An antibody Fv against an Actinomycetes carrier domain

The binder covers a mostly helical surface where exposed phenylalanines lie near acidic side chains and short loops. This surface belongs to the target, a carrier domain-containing protein from Actinomycetes.

Target sequence: MTEIDQGGLSRAEVEKRVAAIWSDVLHMPQDRPDATFFELQGQSISAVRIITRIEDELGVVVDVGLIFEDPDLATFTAAVVAAAGQDAQAAKPA

Starting Fv: VH: QVQLVQSGAEVKKPGSSVKVSCKASGGSFSKARIHWVRQAPGQGLEWMGIIAPKNGFAYYNQRFKGRVTITADESTSTAYMELSSLRSEDTAVYYCARSDLKSKSGFALPVWGQGTLVTVSS VL: DIVMTQTPLSLSVTPGQPASISCRSSQSLLFEDGKNKLHWYLQKPGQSPQLLIYEASNRASGVPDRFSGSGSGTDFTLKISRVEAEDVGVYYCMQDLKLPYTFGQGTKLEIK

Structure prediction before any mutation:
Amino acid sequence: MTEIDQGGLSRAEVEKRVAAIWSDVLHMPQDRPDATFFELQGQSISAVRIITRIEDELGVVVDVGLIFEDPDLATFTAAVVAAAGQDAQAAKPA
Amino acid sequence: QVQLVQSGAEVKKPGSSVKVSCKASGGSFSKARIHWVRQAPGQGLEWMGIIAPKNGFAYYNQRFKGRVTITADESTSTAYMELSSLRSEDTAVYYCARSDLKSKSGFALPVWGQGTLVTVSS
Amino acid sequence: DIVMTQTPLSLSVTPGQPASISCRSSQSLLFEDGKNKLHWYLQKPGQSPQLLIYEASNRASGVPDRFSGSGSGTDFTLKISRVEAEDVGVYYCMQDLKLPYTFGQGTKLEIK
């Protein structure tokens, strides 16, 4: 665990990590930033890999239901950022 | 006009399996999201799962403990729900329902099949 | 799982009178886009469910304007301003914010 993981990540760091994970798992072409999950031929294993890596690397739990909306990277990233705010709140002492 | 037509009623023995079909017409099947919902006699609605037909990506309600399999065939615009290891408690009407990507209603279900009665009896 | 709780479970109404059905969720259904992921269905006797209200307050196509939905977050209400005989059936709320999607228990509406 790095110092960043303990203090939470900035929005920009979350966005950068999500983009890297998404692009790596889906083999996203550099010139198609608007391609959606299913346009990139994502499958059940791809969804599991993305969500698992996000949870493991960022500490953020993402609902798999988002995949059924066939998001592009921008849409998916926005949802992860929103979930990261909720996870930071849940990690705080009551 | 978007429509869903389901296969006919079935009578099954405990321990067997049933596969209900749901044929979609109208709209683009690849953009559809097909949900399965069941209703036991005199009971409420129970959501079973969802499939995205284009890639076969599906999610199943864990309440069914792996007994449910949902598939789709784009060439026939037909979704299927298979329930295995049938018990008498699985006696119900099984509905398919449809939402579409980027519709105004989101994943609300404006289109429902007519229902398929599955009776599980000895 | 998000638990959806409807009250009342049964309702008997004189024709022409108003009716009100409550649906409460165990978690907020308000999504980041400002929409509540809460929908209402009517199942008339012997029929498939039909969509009445989507995203808390929007009437589905063909639904009479005597039906209205309101609420946000965890508390939602379906109102019928003047109940008619054709409104008989079971009303369900449903959430599609988080998998597995879930329904309320249903509210049976009858005519006195």
């Amino acid at each position: 665990m790095t110092e960043i993981d303990q203090g939470g990540l900035s929005r920009a760091e979350v966005e950068k990590r999500v983009a890297a994970i998404w692009s790596d798992v889906l083999h996203m072409p550099q010139d198609r930033p608007d391609a959606t999950f299913f346009e990139l031929q994502g499958q059940s294993i791809s969804a599991v890999r993305i969500i698992t890596r996000i949870e493991d690397e960022l500490g953020v739990v993402v609902d798999v239901g988002l995949i059924f909306e066939d998001p592009d990277l921008a849409t998916f990233t926005a949802a992860v950022v929103a979930a990261a705010g909720q996870d930071a709140q849940a990690a705080k002492p009551a | 006009q978007v429509q869903l037509v389901q296969s006919g009623a079935e009578v099954k023995k405990p321990g067997s399996s049933v596969k209900v079909s749901c044929k979609a017409s109208g709209g683009s099947f690849s953009k559809a999201r097909i949900h399965w919902v069941r209703q036991a006699p005199g009971q409420g609605l129970e959501w079973m799962g969802i499939i995205a037909p284009k890639n076969g990506f599906a999610y199943y309600n864990q309440r069914f403990k792996g007994r449910v399999t949902i598939t789709a065939d784009e060439s026939t615009s037909t979704a299927y729900m298979e329930l295995s290891s049938l018990r008498s408690e699985d006696t119900a009407v099984y509905y398919c329902a449809r939402s579409d990507l980027k519709s105004k209603s989101g994943f609300a279900l404006p289109v429902w099949g007519q229902g398929t009665l599955v009776t599980v009896s000895s | 799982d998000i638990v959806m709780t409807q009250t009342p479970l049964s309702l008997s109404v004189t024709p022409g009178q108003p009716a009100s059905i409550s649906c409460r969720s165990s978690q907020s259904l308000l999504f980041e886009d400002g929409k509540n992921k809460l929908h209402w269905y009517l199942q008339k006797p012997g029929q498939s469910p039909q969509l009445l209200i989507y995203e808390a307050s929007n009437r589905a196509s063909g639904v009479p304007d005597r039906f209205s939905g309101s609420g946000s977050g965890t508390d939602f209400t379906l109102k019928i301003s003047r109940v008619e005989a054709e409104d008989v059936g079971v009303y369900y709320c449903m959430q599609d914010l988080k998998l597995p999607y879930t329904f309320g228990q249903g509210t049976k509406l009858e005519i006195k």

Every structure and outcome here is computed, and no binding has been measured. Numbering is sequential along each chain. Each design is compared with the template, the best design so far.

Would heavy-chain F to S at position 57, with Y to I at position 59, disrupt binding? Prediction: yes, binding weakens. Both original rings rest against target V64 and F68, and F57 also reaches target F38, S44, A47 and I67. The variant cannot be placed reliably, perhaps because it loses nonpolar surface.

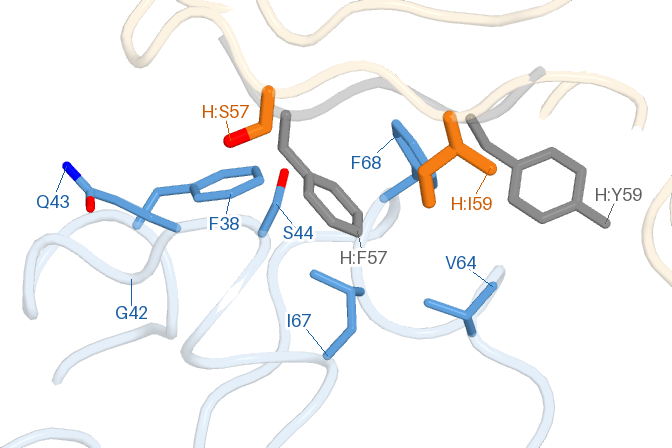
Heavy-chain F57 to S and Y59 to I on the template's pose, old side chains gray and new ones orange, with target residues including F38, V64 and F68 in blue. Here and below, any dashes link polar atoms that lie close in one sampled model; the discussion ignores those that don't recur across predictions.

Is heavy-chain R to F at position 33, with I to S at position 51, neutral for binding? Prediction: no, it's detrimental. R33 lies against target F38 and F68 and hydrogen-bonds to the F68 backbone, while I51 only grazes F68. No dependable pose emerges, and neither replacement can be singled out.

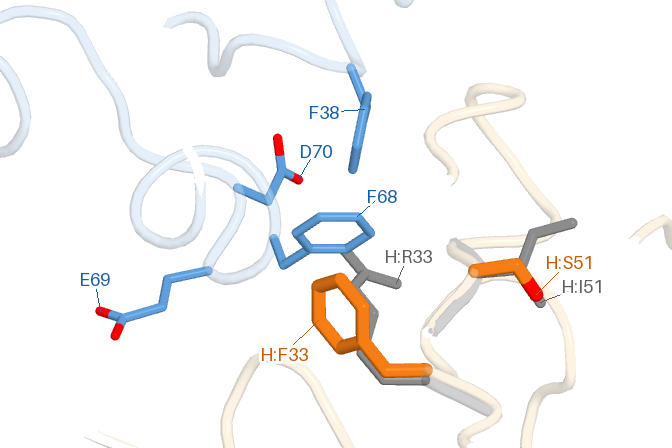
Heavy-chain R33 to F and I51 to S on the template's pose, near target F38 and F68.

Does heavy-chain F to T at position 107 improve affinity? Prediction: yes, affinity improves. The phenylalanine touches target F68 and E69. Threonine keeps only E69, and light-chain L99 also loses contact with F68. These losses don't explain the gain, though a compact side chain may fit better here. This design becomes the template.

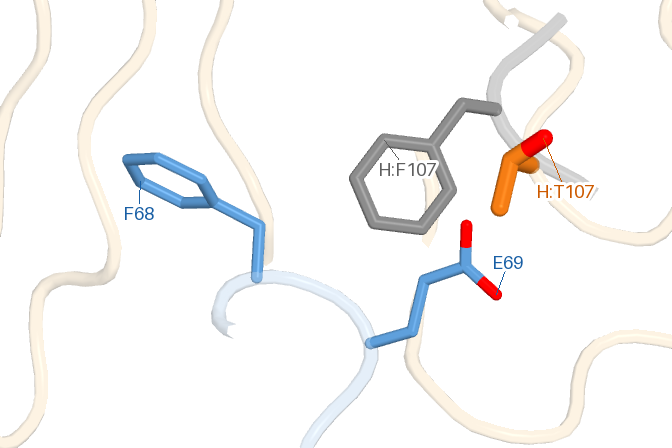
Heavy-chain F107 to T beside target F68 and E69.

What is expected of heavy-chain R to V at position 33? Prediction: binding is likely to be greatly impaired. Valine still meets target F68, but its side chain cannot donate arginine's hydrogen bond to that residue's backbone, a plausible reason for the drop.

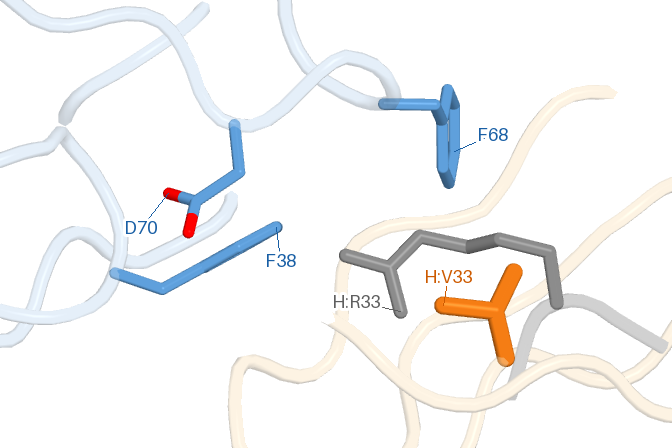
Heavy-chain R33 to V with target F38, F68 and D70.

Is light-chain L to A at position 99 deleterious to binding? Prediction: yes, severely. Leucine sits against target V64 and G65 while its backbone hydrogen-bonds to target D63. Alanine yields no trustworthy pose, suggesting that a methyl group is too small to support this part of the interface.

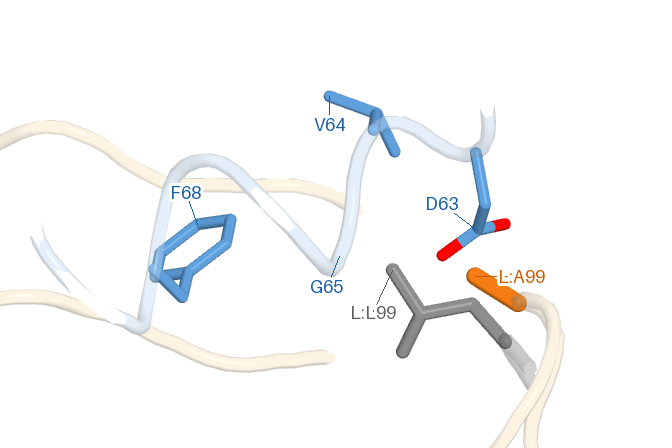
Light-chain L99 to A near target D63, V64 and G65.

Would heavy-chain F to M at position 57 disrupt binding? Prediction: no, it enhances binding. Methionine keeps the contacts with target S44, I67 and F68 and trades A47 for F38, which heavy-chain K54 now touches too. A flexible nonpolar chain may follow this surface better than a rigid ring. M57 joins T107 in the template.

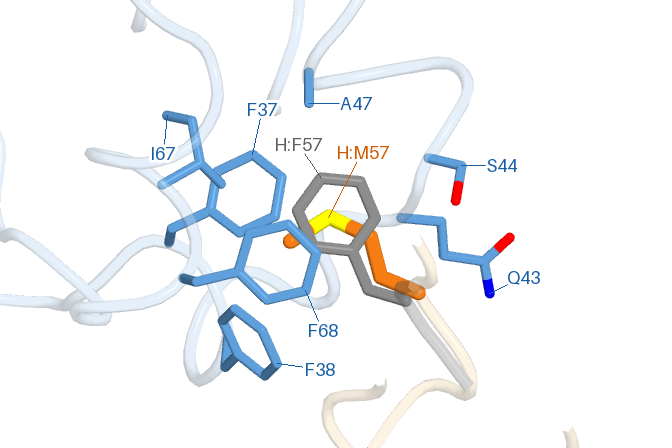
Heavy-chain F57 to M among target F38, S44, A47, I67 and F68.

Is heavy-chain R to L at position 33, with light-chain L to D at position 99, a neutral change? Prediction: no, it's highly detrimental. The binder shifts, and these positions lose their hydrogen bonds to target F68 and D63. L33 now meets target R49, while D99 touches target Q43 and I45 and hydrogen-bonds to Q43 and S44. The new contacts apparently fail to compensate.

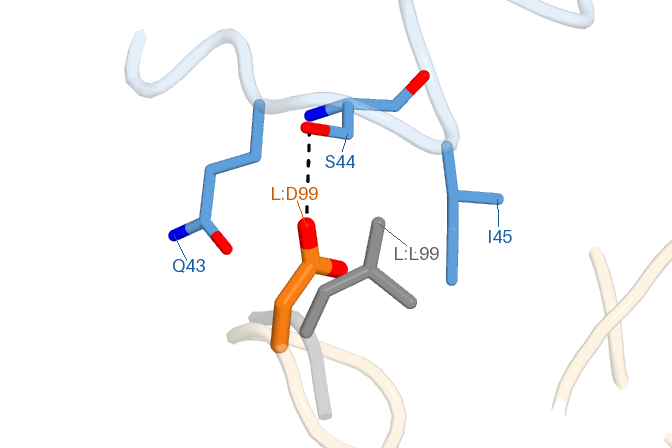
Light-chain L99 to D near target Q43, S44 and I45, with the old binder overlaid on the new pose.

Does heavy-chain R to Y at position 33, with N to D at position 55, improve affinity? Prediction: no, affinity drops sharply. In the template, R33 bonds to the backbone of target F68, and N55 bonds to that of target G42 while touching F38. The variant's placement is uncertain. Aspartate lacks asparagine's hydrogen-bond donor, but losing R33 could be enough.

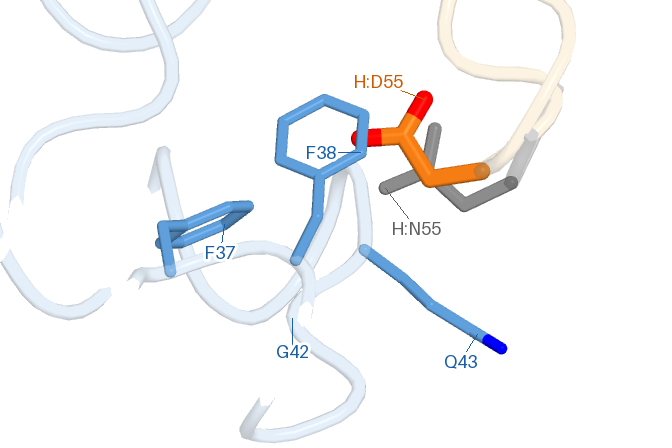
Heavy-chain N55 to D on the template's pose, near target F38 and G42.

How should heavy-chain L to I at position 101, with light-chain Y to W at position 101, compare with the template? Prediction: binding is likely much weaker. Leucine rests on target E69 and D70, which isoleucine only brushes. Tyrosine skims target G65, and tryptophan likewise skims D63 and G65. Looser packing or the bulkier ring could be responsible.

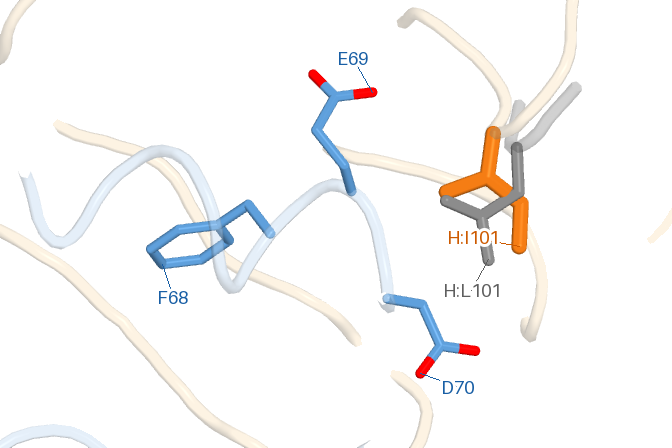
Heavy-chain L101 to I beside target F68, E69 and D70.

Is heavy-chain L to P at position 101 deleterious? Prediction: no, it is about neutral. Proline keeps target E69 but gives up D70, whose backbone gains a hydrogen bond from heavy-chain K102. Heavy-chain M57 loses target F38. These shifts may cancel out, and the template keeps its leucine.

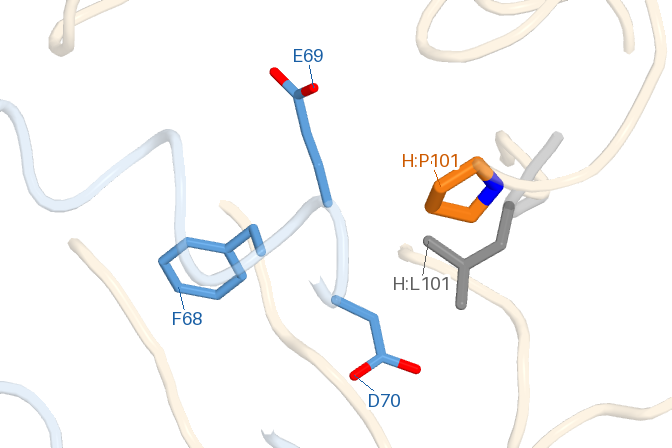
Heavy-chain L101 to P beside target F68, E69 and D70.

Would heavy-chain T to N at position 107 disrupt binding? Prediction: yes, binding suffers. Threonine's packing against target E69 gives way to a hydrogen bond. That may be a poor trade, since both polar groups must shed water to pair up.

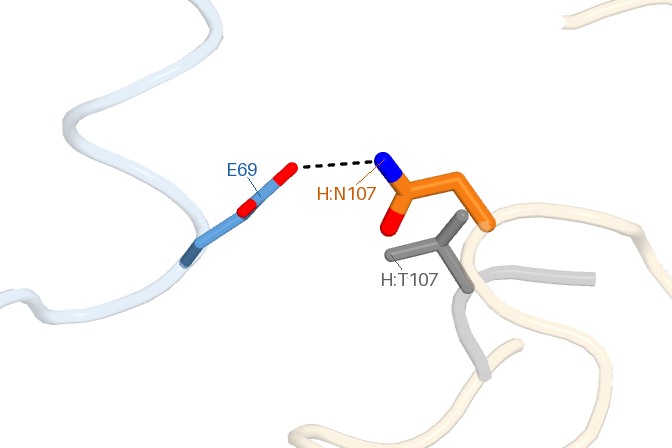
Heavy-chain T107 to N next to target E69.

Is heavy-chain R to I at position 33, with M to S at position 57, neutral for binding? Prediction: no, it's very damaging. Isoleucine cannot make arginine's bond to target F68, and serine is probably too short to cover methionine's patch of target F38, S44, I67 and F68. No convincing pose is found.

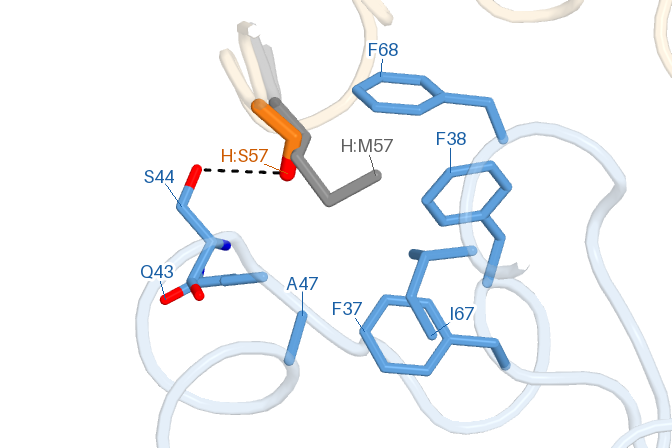
Heavy-chain M57 to S on the template's pose, near target F38, S44, I67 and F68.

Does heavy-chain M to I at position 57 improve affinity? Prediction: no, affinity falls steeply. Isoleucine retains target F38, S44 and F68 but exchanges I67 for Q43. Both methionine and phenylalanine touch I67, so reach seems to matter as well as nonpolar character.

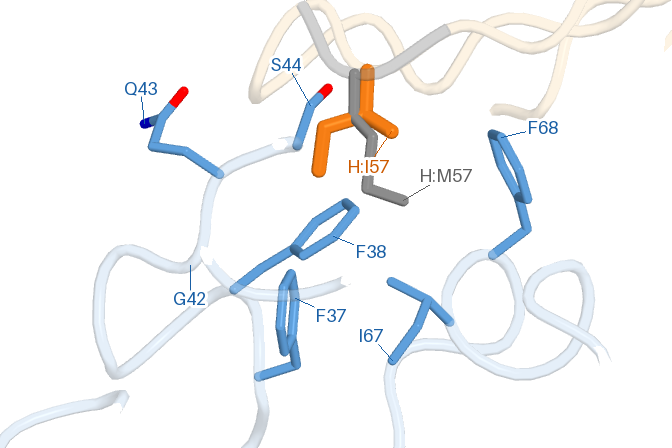
Heavy-chain M57 to I among target F38, Q43, S44, I67 and F68.

What is expected of heavy-chain L to P at position 101, with light-chain D to A at position 96? Prediction: binding is likely improved. Proline again keeps target E69, while heavy-chain K102 takes over target D70, lying against it and bonding to its backbone. Neither residue at light-chain 96 contacts the target consistently. Since proline alone is neutral, removing the aspartate seems to help indirectly, by itself or together with proline. Both replacements enter the template.

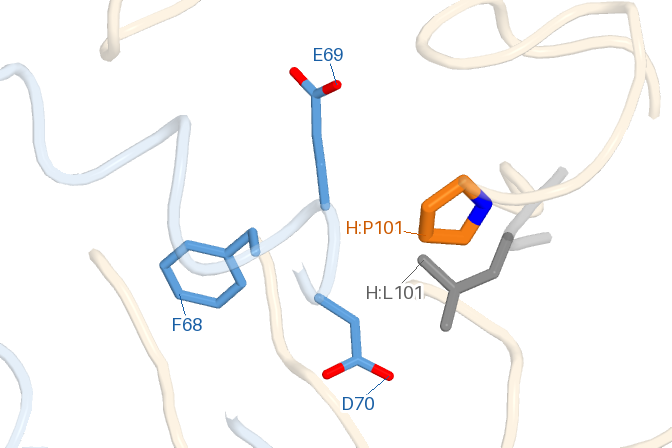
Heavy-chain L101 to P with target F68, E69 and D70.

Is heavy-chain I to F at position 50 deleterious? Prediction: yes, it is deleterious. Either side chain touches target F68, but with phenylalanine, heavy-chain R33 and A52 lose their packing there, and M57 moves from target F38 to F37 and Q43. The larger ring probably crowds its neighbours.

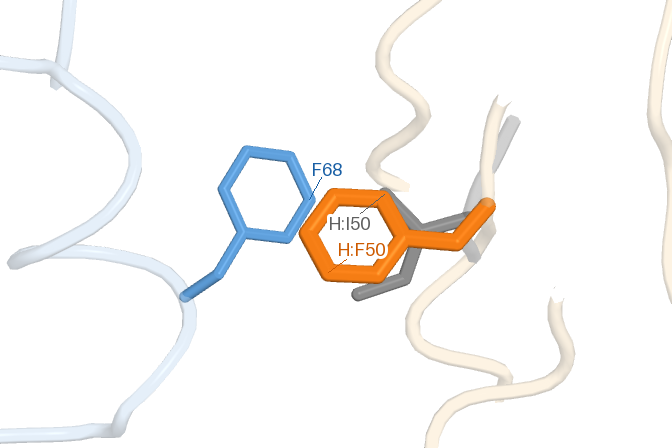
Heavy-chain I50 to F against target F68.

The best design overall carries heavy-chain M57, P101 and T107 and light-chain A96. It is predicted to bind far better than the starting Fv, with moderate confidence in the modelled interface.

Final Fv: VH: QVQLVQSGAEVKKPGSSVKVSCKASGGSFSKARIHWVRQAPGQGLEWMGIIAPKNGMAYYNQRFKGRVTITADESTSTAYMELSSLRSEDTAVYYCARSDPKSKSGTALPVWGQGTLVTVSS VL: DIVMTQTPLSLSVTPGQPASISCRSSQSLLFEDGKNKLHWYLQKPGQSPQLLIYEASNRASGVPDRFSGSGSGTDFTLKISRVEAEDVGVYYCMQALKLPYTFGQGTKLEIK

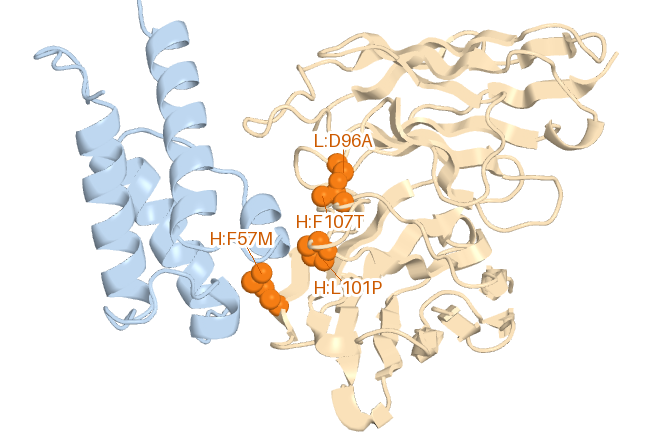
The final complex, target pale blue and binder pale orange, with side chains that differ from the start as orange spheres.

The predictions favor a close, uncrowded fit around target F38 and F68, built from heavy-chain I50, A52, Y59 and a long, flexible, nonpolar residue at 57. They favor arginine at heavy-chain 33 for its bond to the target backbone, and leucine at light-chain 99 against target V64 and G65. Heavy-chain N55 also bonds to the target backbone, though it is never replaced alone. Along target E69 and D70, they favor compact heavy-chain T107, with heavy-chain P101 and K102 when light-chain 96 is alanine. They argue against removing heavy-chain R33, shortening heavy-chain 57 or light-chain 99, putting phenylalanine at heavy-chain 50, or swapping the packing at heavy-chain 107 for asparagine's hydrogen bond.